# Reshaping a nanobody's interface with a Streptosporangiaceae protein

The target is a putative secreted protein from the bacterial family Streptosporangiaceae, and the sequence used here may represent a single domain. Its binding site is a stretch of β-strands with their neighboring loops. The binder is a 124-residue nanobody (VHH). Nothing here is measured in a lab: the structures and the effect of every edit are computed.

Target sequence: MPRLVPAAASLTLALALASGCANGGAVSHYGKVVQGERDTTVNVRVTPGDRFSLAVPDTTAAGEDWTLITPPDPKVSSYISEEHVEEPSGTPGSTYFVLNAKKPGTTDVVVSPCPSCPPATFHITVSDQQS

Starting nanobody: QVQLQESGGGLVQAGGSLRLSCTVSGRIFSSIPIGWFRQAAGKGREFVAAMQEGLDITYHTDSVKGRFTISKDSAKNTMYLQMNSLKPEDTAVYYCAHFKSPNARLSEDGVANWGQGTQVTVSS

The predicted pose of the binder on its target:
Amino acid sequence: MPRLVPAAASLTLALALASGCANGGAVSHYGKVVQGERDTTVNVRVTPGDRFSLAVPDTTAAGEDWTLITPPDPKVSSYISEEHVEEPSGTPGSTYFVLNAKKPGTTDVVVSPCPSCPPATFHITVSDQQS
Amino acid sequence: QVQLQESGGGLVQAGGSLRLSCTVSGRIFSSIPIGWFRQAAGKGREFVAAMQEGLDITYHTDSVKGRFTISKDSAKNTMYLQMNSLKPEDTAVYYCAHFKSPNARLSEDGVANWGQGTQVTVSS
């Protein structure tokens, strides 16, 4: 029996544990996408257990070297990965910082595309009662 | 189709306050950002603030953080920008903007519909 079951009918509900192998895996990997921009502050609320990503736009086709200046408070949110994703049309892509919400609380995440650049700031509230 | 109409602009002294309104005609979805841009003379339109009510997300450019507050009255289908502690550099035409998608960039390129604009002038 093939171990991969790409049945189109089932695929709309790819709740499988095996992430990264199916289309649903890519979507669930990023979770709720929260857009940010240099010189802005974003306020967002998520629920414990949520996967979410902080996305920032690259300004050139070569990409920006976005760095994590202030990581999340690990008691409130864990940090999973940093990923650059290119846009198909040759426009500059985005950098994603992928996180998991853990416990109720607040945390800031600050990322910057260069040492002297105005940063993107994400003020994250993790709350038991959501959506 | 979505139409946006701003009001509430005017002349105000530095340190003063204004409240802009944006009345929306047509259906908008709460997961799609709606917000404000401004355009100073000789410049492009730059992002000011936005909200995605259905996702519980708000955005502010850092130069207005703590001074400007975005809100919505869903019963009147009206979005507001409360502007406090106004400075001469806040002088601009302010535009209400409805974005293309939930993940649209916070720039002119991400905007689907614009209002006509309302002038805010802050005198020193």
């Amino acid at each position: 029996m093939p171990r991969l079951v790409p049945a189109a009918a089932s695929l709309t509900l790819a709740l499988a544990l095996a992430s990264g192998c199916a289309n649903g895996g890519a979507v669930s990997h990023y979770g709720k996408v929260v857009q940010g921009e240099r010189d802005t502050t974003v306020n967002v609320r998520v629920t414990p257990g949520d996967r979410f990503s902080l996305a920032v736009p690259d300004t050139t086709a070569a990409g920006e070297d976005w760095t994590l200046i202030t990581p999340p408070d690990p008691k409130v949110s864990s940090y999973i990965s940093e990923e650059h994703v290119e846009e198909p049309s040759g426009t500059p892509g985005s950098t994603y910082f992928v996180l998991n919400a853990k416990k109720p609380g607040t945390t800031d995440v600050v990322v910057s595309p260069c040492p002297s650049c105005p940063p993107a700031t994400f003020h994250i509230t993790v709350s038991d009662q959501q959506s | 189709q979505v139409q946006l109409q701003e009001s509430g602009g005017g002349l105000v002294q530095a340190g003063g306050s204004l409240r802009l309104s944006c009345t929306v005609s047509g259906r908008i979805f709460s997961s799609i950002p709606i917000g404000w841009f401004r355009q100073a003379a000789g410049k492009g339109r730059e992002f000011v603030a936005a909200m995605q009510e259905g996702l519980d997300i708000t955005y502010h450019t850092d130069s207005v953080k703590g001074r400007f507050t975005i809100s919505k009255d869903s019963a009147k289908n009206t979005m507001y920008l409360q502007m406090n502690s106004l400075k001469p550099e806040d002088t601009a035409v302010y535009y209400c903007a409805h974005f293309k998608s939930p993940n649209a960039r916070l720039s002119e390129d991400g905007v689907a519909n614009w209002g006509q604009g309302t002038q805010v002038t802050v005198s020193s």

Numbering runs sequentially along each chain and follows no antibody scheme. In the starting model, the nanobody's CDR2 and adjoining framework lie along target residues D39 to R45, with backbone hydrogen bonds like those between sheet strands. CDR3 reaches over to target P57.

Each mutant carries two nanobody edits and is compared with the working design, the best sequence up to that point. Because edits come in pairs, an outcome can seldom be assigned to just one.

## The CDR2 strand

The first mutant combines L55A and T58H. L55 hydrogen-bonds through its backbone to target K32, while T58 pairs backbone to backbone with target N43 and makes a further hydrogen bond to it. The predicted effect on binding is unfavorable, so the starting sequence remains the working design.

Both backbone bonds survive, but H58 lacks the extra bond to N43. In CDR3, R105 gains hydrogen bonds to the backbones of target P92 and G93, and L106 meets target E37. These gains apparently fail to offset the smaller side chain at 55, the lost bond, or both.

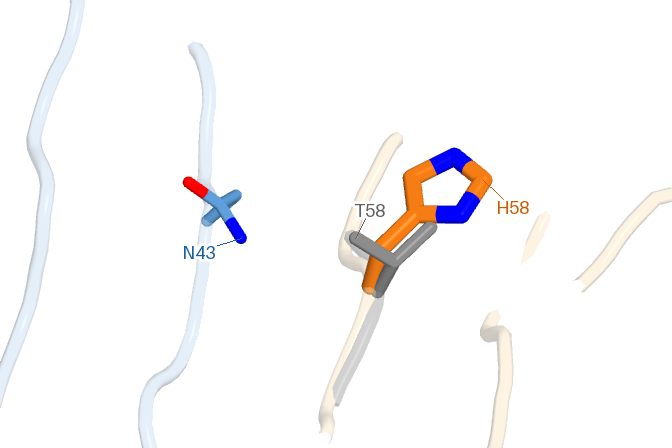
T58H beside target N43, with the old side chain in gray, the new one in orange and target residues in blue. Each close-up shows one of several predicted models, with close polar atoms joined by dashes; the text goes by what most predictions agree on, which may be fewer bonds.

Next come I57M and T58L. I57 rests against target K32, V34 and V44, and T58 bonds to target N43. The computed verdict is that binding is much worsened. The model cannot place this mutant reliably, so there are no new contacts to read. Both edits remove β-branched residues, which favor extended strands, and that may unsettle the pairing.

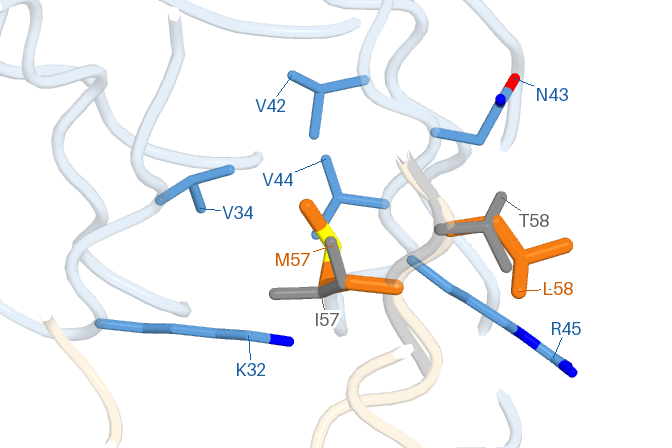
I57M and T58L overlaid on the earlier pose, near target K32, V34 and V42 to R45.

I57Y and Y59K alter the two residues flanking T58. I57 sits among target K32, V34 and V44, and Y59 lies against target V42. The pair leaves the predicted hold on the target far looser, with no dependable binding geometry. Tyrosine may be too bulky for the space isoleucine fills, though the lysine could also contribute.

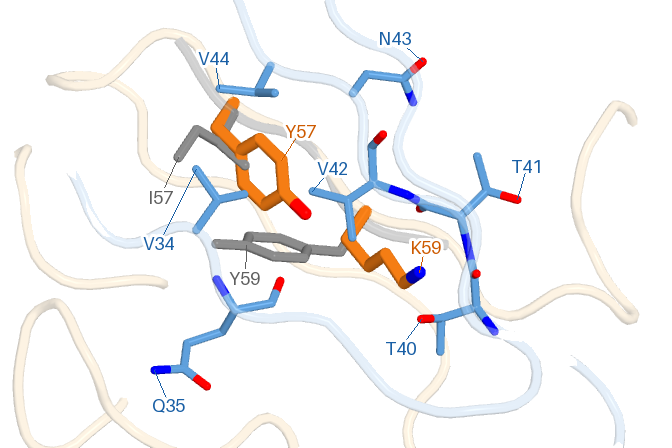
I57Y and Y59K on the earlier pose, with target V34, Q35 and T40 to V44.

## CDR2 and the CDR3 contact at target P57

Y59F removes the hydroxyl from the ring touching target V42, and R105I replaces the arginine lying against target P57. The predicted binding outlook is strongly negative, and no convincing complex emerges. Isoleucine lacks arginine's reach and hydrogen-bonding groups, which may matter here. The tyrosine's contacts do not explain why its hydroxyl would be missed.

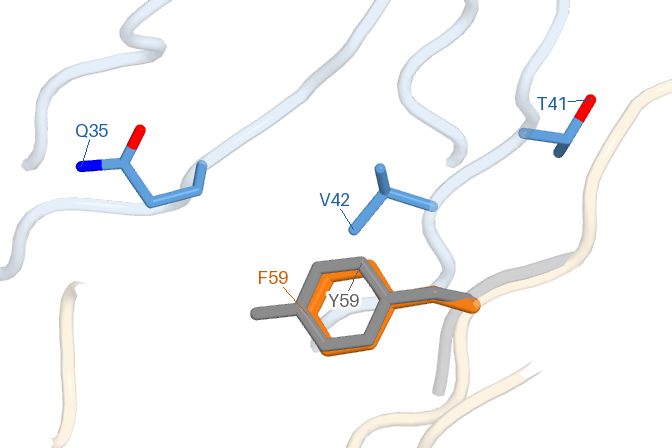
Y59F superimposed on the earlier pose, beside target Q35, T41 and V42.

T58I and R105P change the threonine bonded to target N43 and, again, the arginine at target P57. Together they lower predicted affinity sharply, leaving the binder's position uncertain. Isoleucine keeps the β-branch but loses the hydroxyl, while proline restricts the backbone and could reshape CDR3. The working design is still the starting sequence.

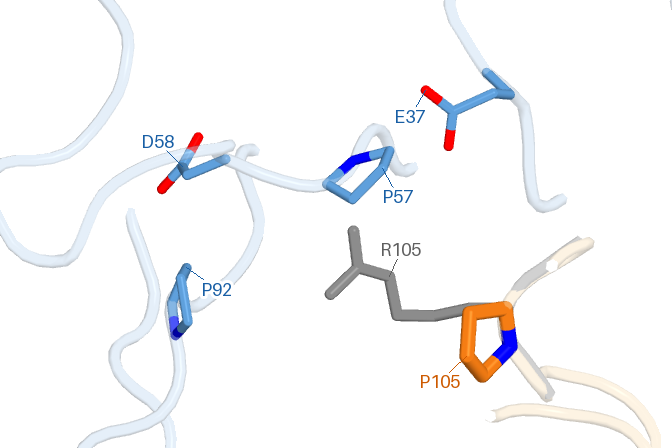
R105P on the earlier pose, near target E37, P57, D58 and P92.

## CDR2 around target K32 and R45

L55D and T58H revisit the leucine whose backbone bonds to target K32 and the threonine paired with target N43. The computed call is favorable, and this mutant becomes the working design.

D55 now lies against K32, though without the backbone bond, and H58 keeps the strand pairing. N103 meets target V33, R105 bonds to the backbones of target P92 and G93, and D56 forms a salt bridge with target R45. This mutant differs from the first only at position 55, so aspartate is preferred to alanine in this background. A negative charge near the lysine is a plausible reason, although the model shows no salt bridge between them. Whether H58 itself helps remains unknown.

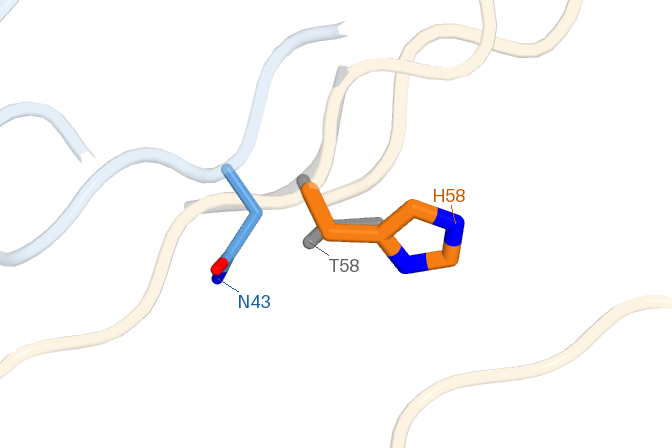
T58H next to target N43.

D55S and D56Y replace the aspartate touching target K32 and the one salt-bridged to target R45. The predicted verdict on binding is much worse, and the model settles on no trustworthy arrangement. Removing two negative charges that face positive residues probably costs electrostatic attraction.

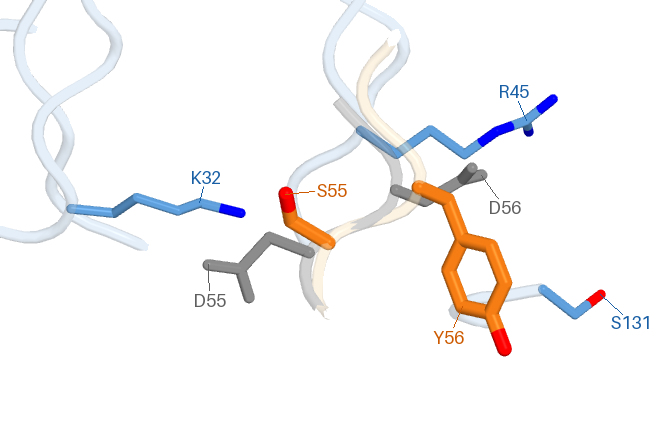
D55S and D56Y overlaid on the earlier pose, with target K32, R45 and S131.

I57V shortens the side chain now resting on target V44, and N103D puts a charge on the residue touching target V33. The modelled hold becomes far looser, with no reliable placement. Valine may underfill its space, or aspartate may be poorly accommodated beside a nonpolar neighbor. Even edits that look conservative can be costly together.

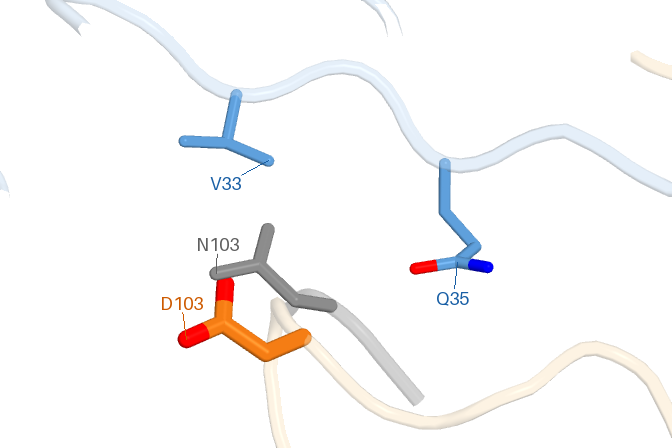
N103D on the earlier pose, beside target V33 and Q35.

The next mutant carries Y59D and R105Y. Y59 covers target V42, while R105 touches target P57 and bonds to the backbones of target P92 and G93. The computed outlook is strongly negative, and the complex is poorly defined. Aspartate offers V42 little nonpolar surface, and tyrosine is unlikely to reproduce arginine's multiple hydrogen bonds.

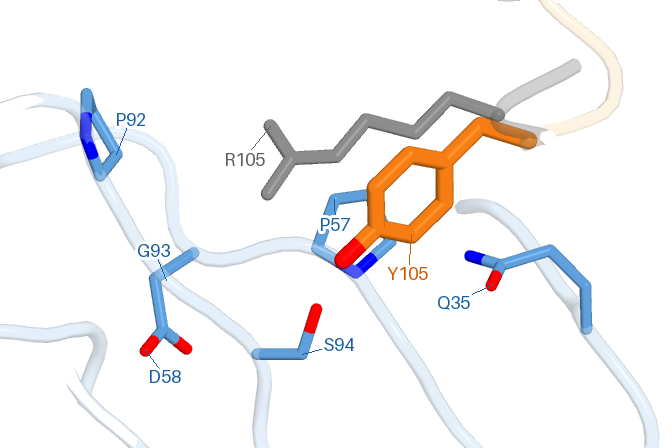
R105Y superimposed on the earlier pose, among target Q35, P57, D58 and P92 to S94.

D55E and I57W enlarge the residues against target K32 and V44, respectively. Predicted affinity drops steeply, and no credible binding mode appears. Glutamate preserves the charge, so crowding by tryptophan is a natural suspect, but the longer acid is not cleared.

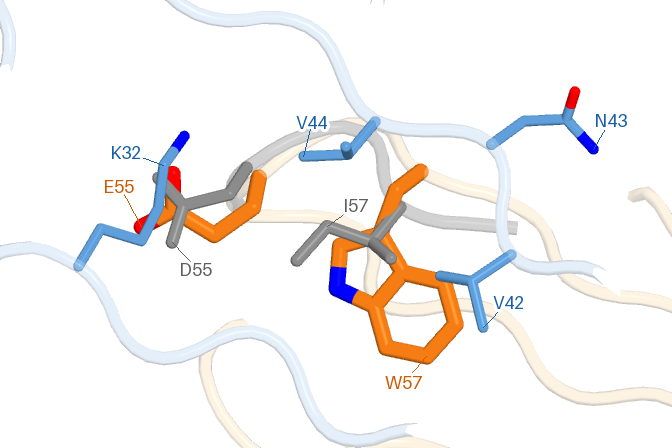
D55E and I57W on the earlier pose, near target K32 and V42 to V44.

D56Y and Y59F alter the salt-bridge partner of target R45 and the ring on target V42. The predicted call is strongly unfavorable, again without a dependable structure. Tyrosine cannot supply the charge that pairs with R45, though Y59F has also appeared in a poor mutant before.

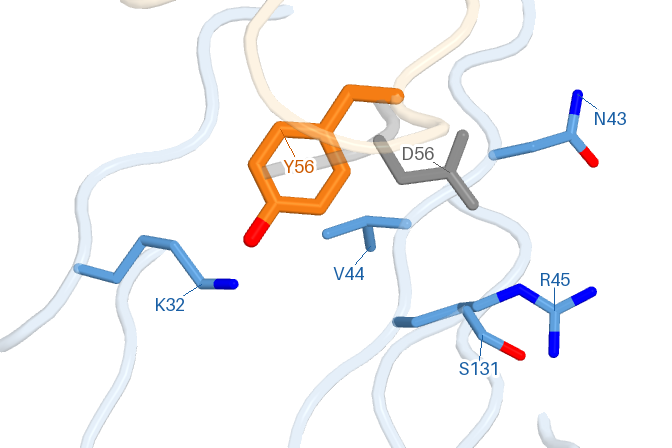
D56Y overlaid on the earlier pose, with target K32, N43 to R45 and S131.

## Position 59 and CDR3 around target V33 to E37

Y59F now accompanies N103K, changing the contacts with target V42 and V33, respectively. The modelled verdict is much worsened binding, and the nanobody's placement is unreliable. Lysine may fit badly beside V33. Y59F has now fared poorly with three different partners, which casts suspicion on it without isolating it.

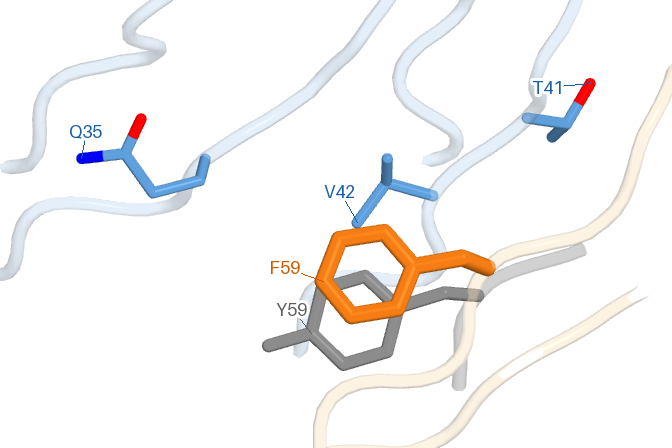
Y59F near target Q35, T41 and V42.

Y59R replaces the tyrosine on target V42, and A104S changes an alanine that only grazes target Q35. The predicted hold is tighter, and both edits enter the working design.

R59 keeps the V42 contact and adds a hydrogen bond to the backbone of Q35, while S104 still only brushes Q35. D55 regains the backbone bond to target K32, D56 nestles against target R45, and I57 recovers its contact with target V34. Arginine probably suits this spot because its hydrocarbon stem covers the valine while its tip reaches a neighboring strand. Positive charge alone may not suffice, given the earlier Y59K mutant, and a contribution from S104 cannot be excluded.

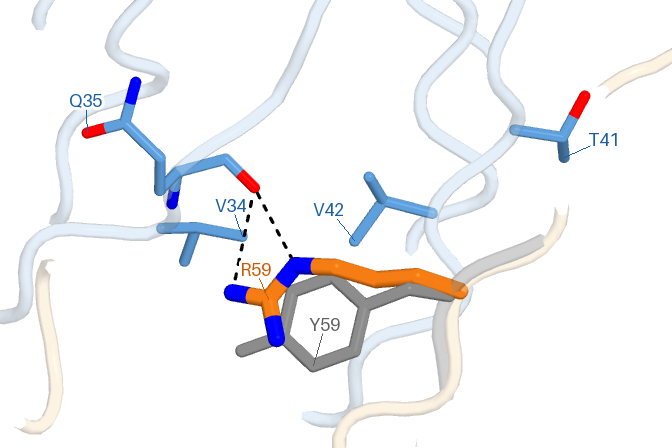
Y59R with target V34, Q35, T41 and V42.

D56Y and L106W replace the aspartate paired with target R45 and the leucine resting on target G36 and E37. The predicted outlook is strongly negative, with no well-defined complex. The salt bridge is no longer possible, and tryptophan may crowd the target's loop.

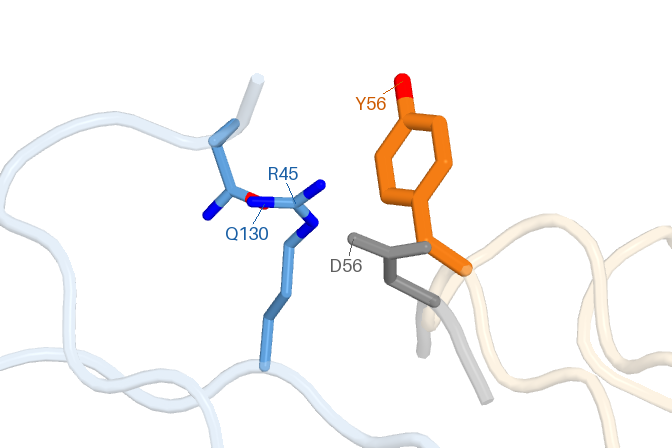
D56Y on the earlier pose, near target R45 and Q130.

D56Y and L106K change the same two residues, which contact target R45 and the G36–E37 loop. This pair greatly lowers predicted affinity, so the working design stands.

Here the model does yield a pose, but a shifted one. Y56 pairs backbone to backbone with target N43, the role H58 holds in the working design, which suggests that the strand has slipped. K106 touches target E37 and bonds to it through the backbone, and Q52 meets target Q35. D55 trades its backbone bond and packing with target K32 for a salt bridge and touches target V34, which I57 loses. New contacts, even a salt bridge, apparently do not repay the disrupted alignment.

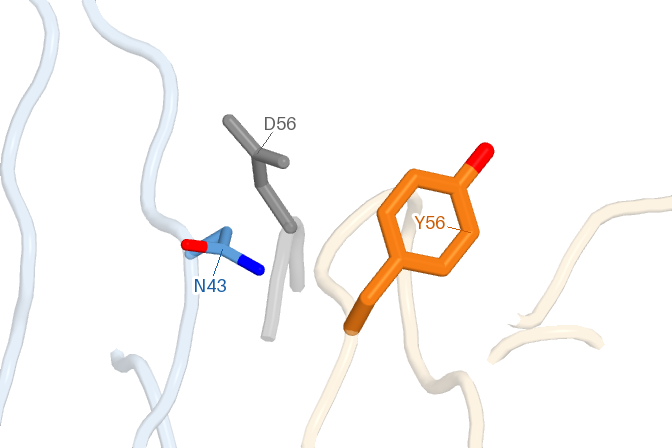
D56Y beside target N43, with the previous binder laid onto the new pose.

## What the target wants

The best design carries L55D, T58H, Y59R and A104S. It is predicted to bind far better than the start, and its interface is modelled with confidence.

Final nanobody: QVQLQESGGGLVQAGGSLRLSCTVSGRIFSSIPIGWFRQAAGKGREFVAAMQEGDDIHRHTDSVKGRFTISKDSAKNTMYLQMNSLKPEDTAVYYCAHFKSPNSRLSEDGVANWGQGTQVTVSS

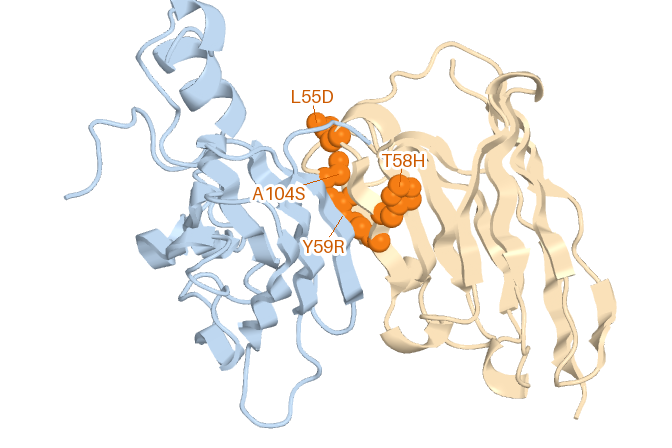
The final complex, with the target in pale blue, the binder in pale orange and side chains that differ from the start as orange spheres.

The predictions favor preserving the strand pairing: binder H58 with target N43, H60 with target T41, and T61 and D62 with target D39. Binder F47 and D62 also touch target T40. These framework positions are never edited, so the cost of D62 lying near the like-charged D39 is untested.

In CDR2, the favored side chains are aspartates at 55 and 56 facing target K32 and R45, isoleucine at 57 against target V34 and V44, and arginine at 59 spanning target V42 and Q35. In CDR3, the best design keeps neutral N103 by target V33, L106 on target G36 and E37, and R105 reaching target P57 and P92 to S94.

The predictions disfavor tyrosine at 56, phenylalanine at 59, a charge at 103, and every replacement tried at 57, 105 and 106. Each of these warnings rests on paired edits, so it marks a risk whose individual cost is unknown.